Client: The target is DNA polymerase III subunit beta, from unclassified Bacteroidota.

Target sequence: MREDLDDIVECLRGHEHVEAAWLFGSLAQGRERPGSDLDVAVLGERPLSATDKKQLIERLARVSGRPVDLIDLQATRGPIVGRVLQDGTLLFCDDTVLYAELIKRWWFDQADWLPYRRRILKDRRERWMRS

Starting minibinder: MSKEERELLKELDEIFYSMREIKDRYSRKVDSGSSDDELLYDMKKLLDLFKQVYKIIKKLFSQNNFESSPFESVIQEMEELIEEFEEVIDELE

Computed backbone of the complex, before any changes:
């Protein structure tokens, strides 16, 4: 696992359009079995092209000997982003601005508190308008 | 990557892990129709954890000693989100 991890990191860090990466899923949680997928998330300034994604998957599969599930966080929204951030392990981060932007976007997309925010701000505006 | 940066990134991972448990609990309370007071407790804990994330992100930026308008913009937006969340909490209290 540690030696495979070093090879995985080298593969991802060598790609010019990847600035940060995470391991998630069973490998990140130490619950891997023979045949478990390699679940990797990457982040760059722009979405990966289909060619870049295919090349990374092929290289990661060769290095790890596992089926690869690759998530491009720049092109992805929804629950998977939270799963990567909250359950995954950060492999490296070469651009803290991009990481902060991802965290901000994820936090803003949290639906759990947003309905209360909208309701309260609407009520506050209506009180202001009457006074 | 410096030792300090590595430790800050590890701390960030731990905070996100803690957020997962609280978010799961909050979601169950919303689904079950829990009272505003019960929801408020978890909202305060989530806000506190997000403030810790914000502080770590600022430390990572300051260690590079960069003047960077993109990063300053992200930081300002995070501050605005924190303030909006605080307003929501204040209105529920």

Consultant: All structures and mutation effects here are inferred from computation, and none is measured.

Client: How does binding shift, if at all, with Y26D in the binder?

Consultant: Predicted binding shifts downward. Y26, in helix 1, only grazes the target's Y116, and with aspartate the binder has no reliable placement. So light a contact doesn't explain the loss.

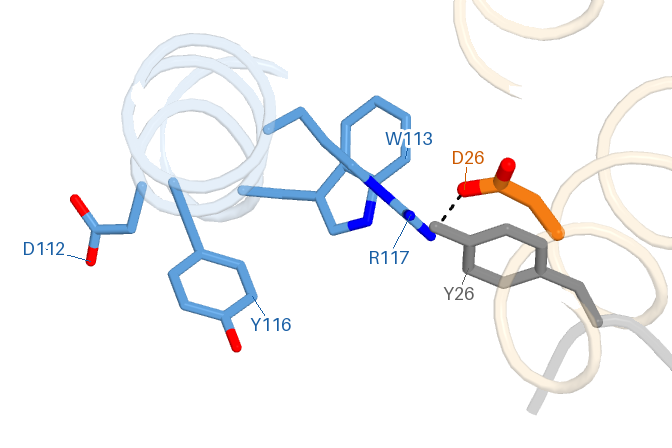
Y26D near target W113 and Y116, with the old side chain gray, the new one orange and target residues blue. Only one of the repeated predictions is pictured each time, with dashes for its possible hydrogen bonds; only those that persist from model to model count as bonds in the text.

Client: Is the variant with L12Y and Y26M stronger or weaker than the template, our best design so far?

Consultant: It is predicted to be far weaker. L12, also in helix 1, rests against the target's Y99, and the variant finds no dependable pose. Tyrosine may be too bulky there, but Y26M could share the blame.

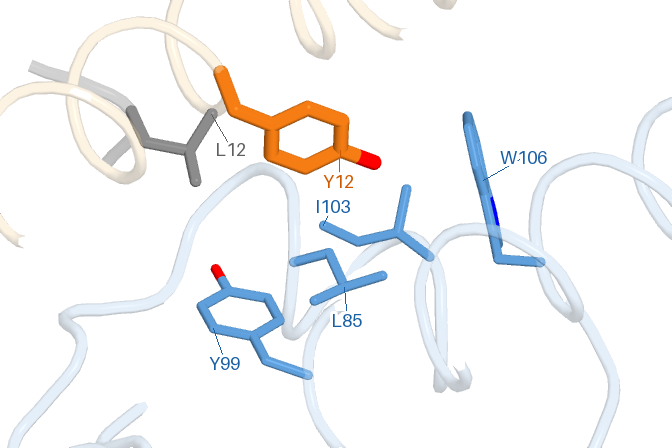
L12Y near target L85, Y99 and I103.

Client: Would F50R be a step backward?

Consultant: No, a predicted step forward, and it becomes the template. In helix 2, arginine lies against the target's W107 as phenylalanine did, perhaps adding a cation–π attraction. The binder's V53 and M78 also gain contact with W107, though its M19 leaves target W106 and its K23 leaves target Q110.

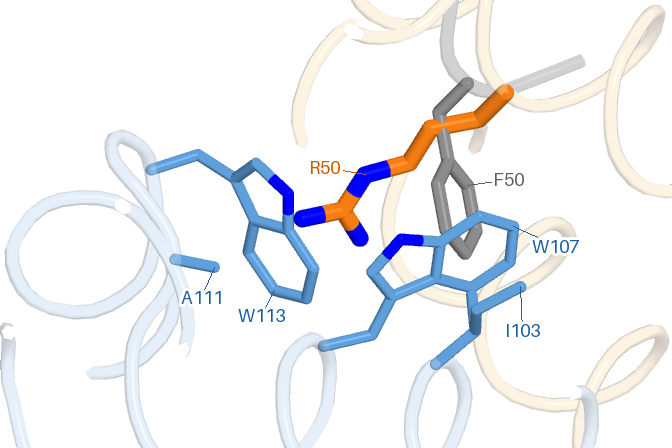
F50R near target I103 and W107.

Client: Does R50Q with I57M retain, exceed or fall short of the template's binding?

Consultant: It falls far short in the prediction. The pair alters helix 2 where R50 meets the target's W107 and I57 meets its A100, and no convincing pose remains. Either mutation could be responsible.

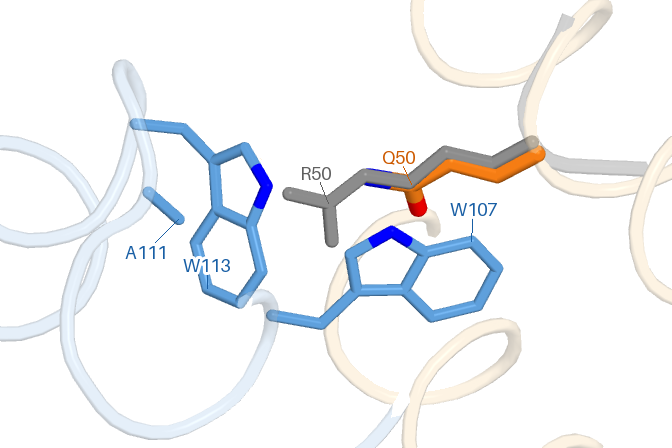
R50Q overlaid on the template's pose, near target W107 and A111.

Client: Does R50Q alone tighten or loosen the complex?

Consultant: It loosens the modelled complex greatly, again leaving the pose uncertain, so I57M isn't needed for the loss. Glutamine has neither phenylalanine's ring nor arginine's reach and charge, and probably covers the target's W107 poorly.

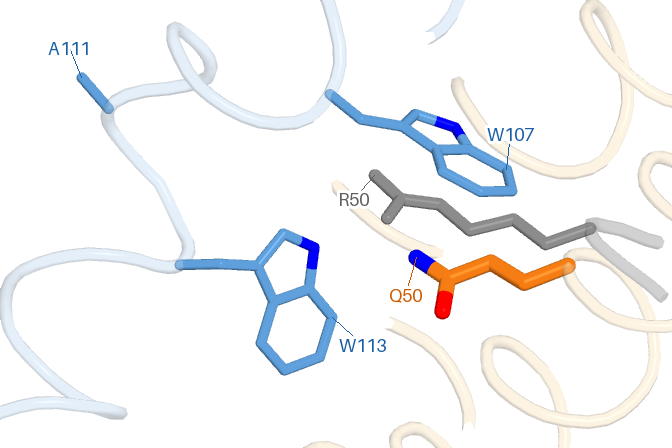
R50Q near target W107 and W113.

Client: Which way does binding move with L9P and D13Q?

Consultant: Sharply downward, by prediction, with no trustworthy pose. In the template, L9 nestles against the target's L90, C93 and Y99, while D13 hydrogen-bonds to the backbone of L90. Proline could distort helix 1, though this pair can't separate the two effects.

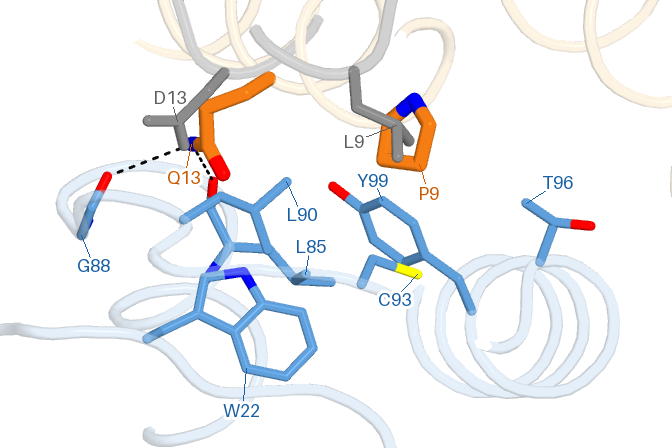
L9P and D13Q near target L90, C93 and Y99.

Client: Does D13Q by itself make a stronger or weaker binder?

Consultant: A stronger one, as computed, and it joins F50R in the template. Glutamine gives up the backbone bond but leans on the target's L90 and hydrogen-bonds to its Y99. A longer, neutral amide seems to suit this partly greasy patch. That points to L9P as the cause of the previous loss.

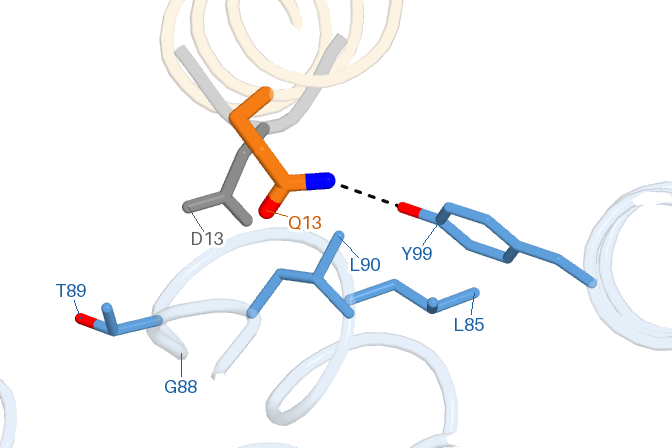
D13Q near target L90 and Y99.

Client: Would L81D set the binder back?

Consultant: Yes, predicted binding worsens greatly. L81, in helix 3, sits against the target's W107 and F108. Aspartate still touches both and even hydrogen-bonds to W107, but burying a charge among aromatic rings probably costs more than that bond repays.

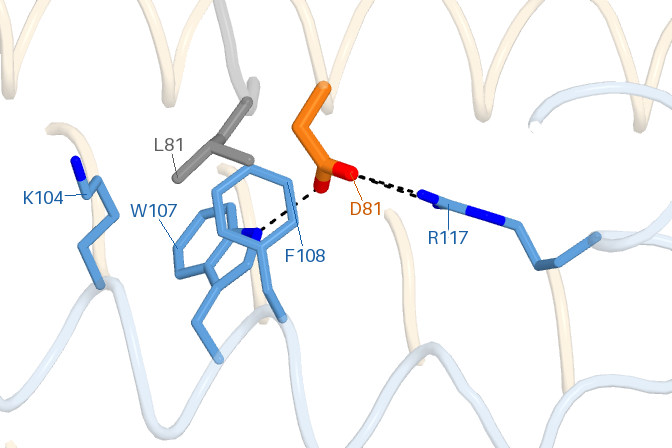
L81D near target W107 and F108.

Client: Does Q13F match, beat or trail the template?

Consultant: It trails far behind in predicted binding, and the pose becomes unreliable. Phenylalanine can't make glutamine's hydrogen bond to the target's Y99, and its rigid ring may crowd the space beside target L90.

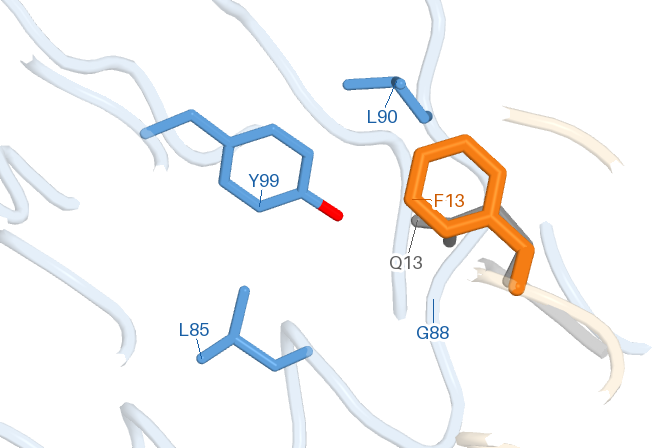
Q13F overlaid on the template's pose, near target L90 and Y99.

Client: Do L81F and F85I together tighten or loosen the complex?

Consultant: They loosen the modelled complex. In helix 3, F81 keeps leucine's contacts with the target's W107 and F108, but I85 loses the hold F85 had on its W113. The binder's L12 also slips off target Y99. Neither mutation can be singled out.

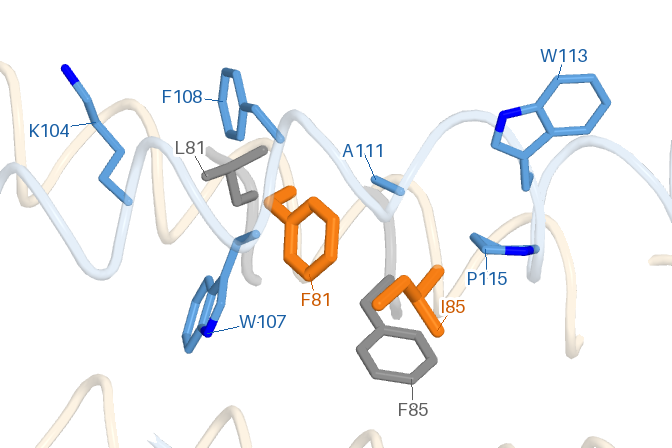
L81F and F85I near target W107, F108 and W113.

Client: How does binding shift with L12K?

Consultant: Predicted binding drops steeply, and no settled pose emerges. Lysine puts a charge where leucine lay against the target's Y99, a spot that likely needs a nonpolar side chain.

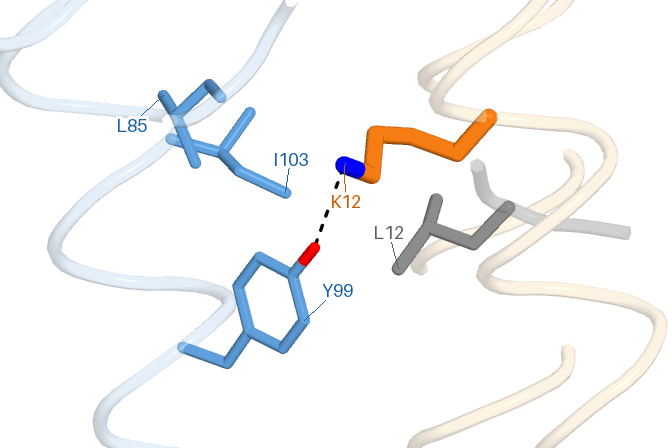
L12K near target L85, Y99 and I103.

Client: Is L12F stronger or weaker than the template?

Consultant: Much weaker, in the prediction. Phenylalanine trades the target's Y99 for its L85, I103 and W106, and the binder moves: its L9 and Q13 leave target L90, and its F16 leaves target I103. Position 12 apparently needs leucine's size and shape as well as its greasiness.

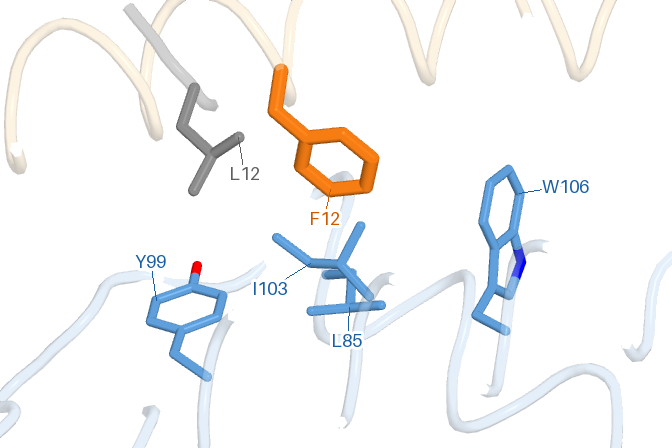
L12F near target L85, Y99, I103 and W106.

Client: Would R20K be a step backward?

Consultant: No, more like standing still in predicted binding, so the template keeps R20. Lysine still rests on the target's Q86 and D87 but loses arginine's salt bridge to D87, suggesting that this helix 1 bridge adds little.

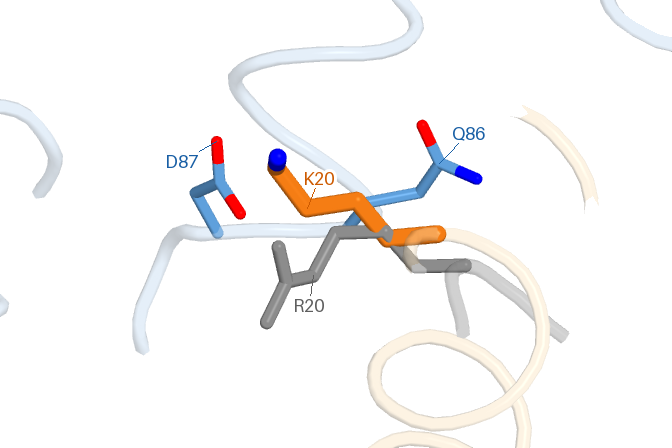
R20K near target Q86 and D87.

Client: Does Y17F with E91T retain, exceed or fall short of the template's binding?

Consultant: It is expected to retain it, and the template stays unchanged. In helix 1, either ring at position 17 just brushes the target's Q86. In helix 3, T91 drops the salt bridge from E91 to target R124, which appears dispensable in this pairing.

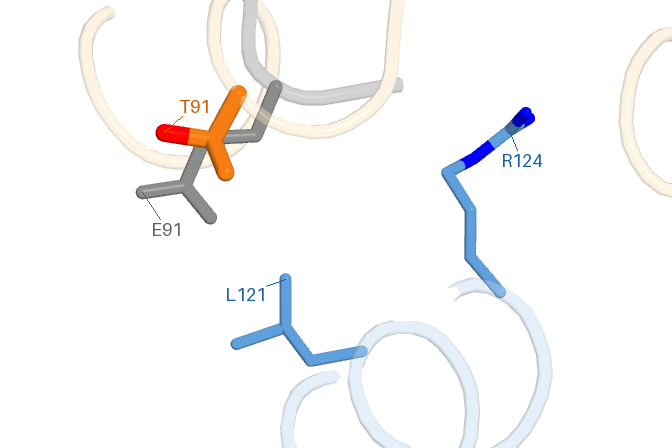
E91T near target L121 and R124.

Client: Does Q13H tighten or loosen the complex?

Consultant: It loosens the modelled complex considerably. Histidine hydrogen-bonds to the backbone of the target's G88 instead of engaging its L90 and Y99. Since phenylalanine also fares badly, a ring seems to fit here less well than aspartate or glutamine.

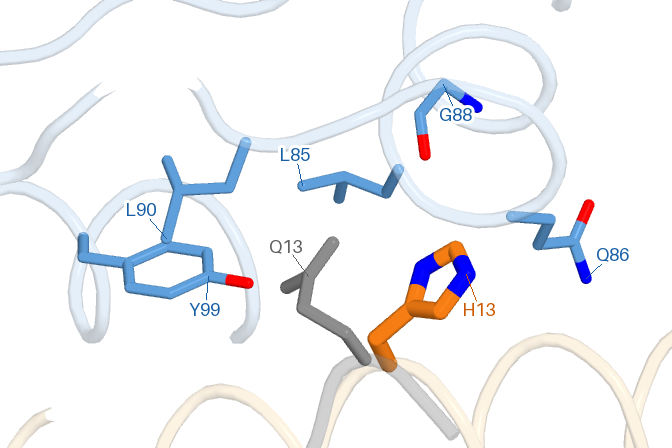
Q13H near target G88, L90 and Y99.

Client: What happens to binding with K23Q and P70R?

Consultant: Predicted binding shifts upward, and both enter the template. In helix 1, Q23 swaps lysine's contact with the target's D112 for a hydrogen bond to its Q110. In helix 3, P70 only skimmed target V97, whereas arginine lies against it and forms salt bridges with target D95 and E101. Positive charge plausibly suits that acidic patch, but the credit can't be divided between the mutations.

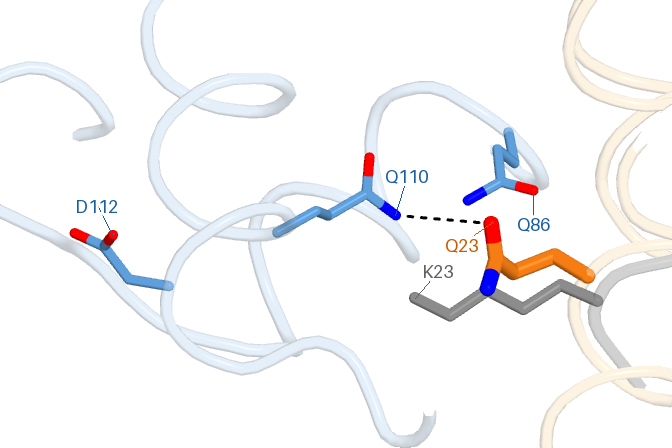
K23Q near target Q110 and D112.

Client: Do R50Y and M78H together give a stronger or weaker binder?

Consultant: A weaker one, by prediction. Y50 stays on the target's W107 but lacks the hydrogen bond R50 makes to its Q110 in this template. In helix 3, H78 keeps methionine's contacts with target I103 and K104 and bonds to the backbone of target A100, yet lets go of W107. Either loss could matter.

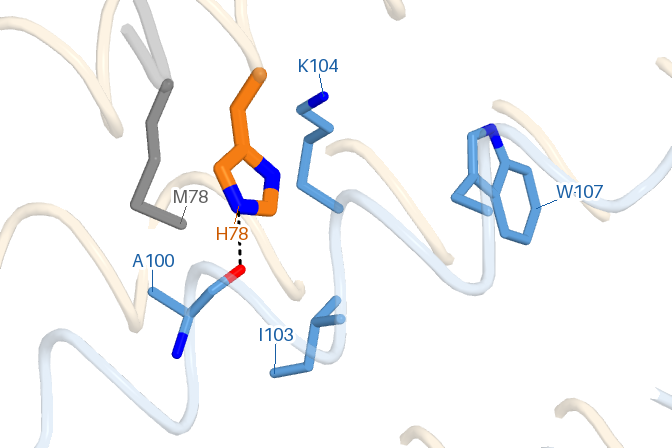
M78H near target A100, I103, K104 and W107.

Client: Would Y17R set the binder back?

Consultant: No, predicted binding holds about level, and the template keeps Y17. Tyrosine grazes the target's Q86, and arginine adds only faint contact with its G88 and T89, as fits a tolerant position at the rim.

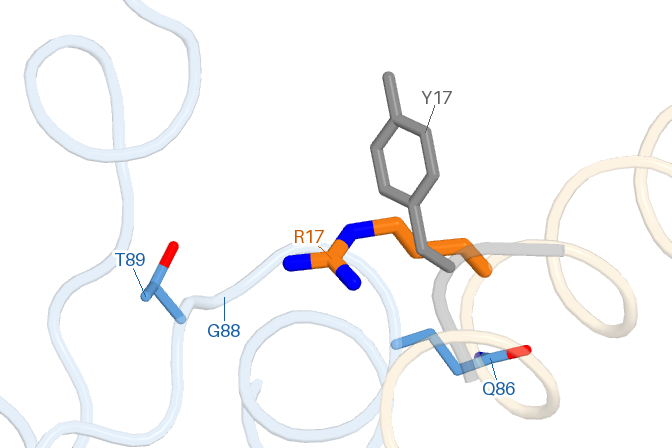
Y17R near target Q86, G88 and T89.

Client: Which design is best overall?

Consultant: The one carrying D13Q, K23Q, F50R and P70R. It is predicted to bind far better than the start, with a confidently modelled interface.

Final sequence: MSKEERELLKELQEIFYSMREIQDRYSRKVDSGSSDDELLYDMKKLLDLRKQVYKIIKKLFSQNNFESSRFESVIQEMEELIEEFEEVIDELE

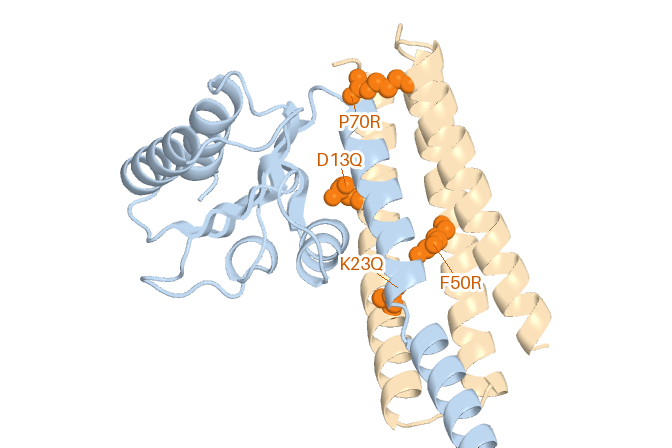
The final complex, with the target pale blue, the binder pale orange and side chains that differ from the start as orange spheres.

Client: What does this target want from a binder?

Consultant: The predictions favor nonpolar cover for its hydrophobic surface. In helix 1, that means L9 and L12 against target Y99 and F16 against target L85, I103 and W106, with glutamine at 13 bonding to Y99. Helices 2 and 3 surround target W107 with arginine at 50 and the nonpolar V53, M78, L81 and I82.

Around that core, they favor Q23 toward target Q110 together with R70 toward target D95 and E101. Binder positions 17, 20 and 91 seem more forgiving.

They disfavor lysine or an aromatic ring at 12, rings at 13, aspartate at 26 or 81, glutamine at 50 and, by inference, proline at 9. A new hydrogen bond doesn't appear to make up for a side chain that fits the core poorly.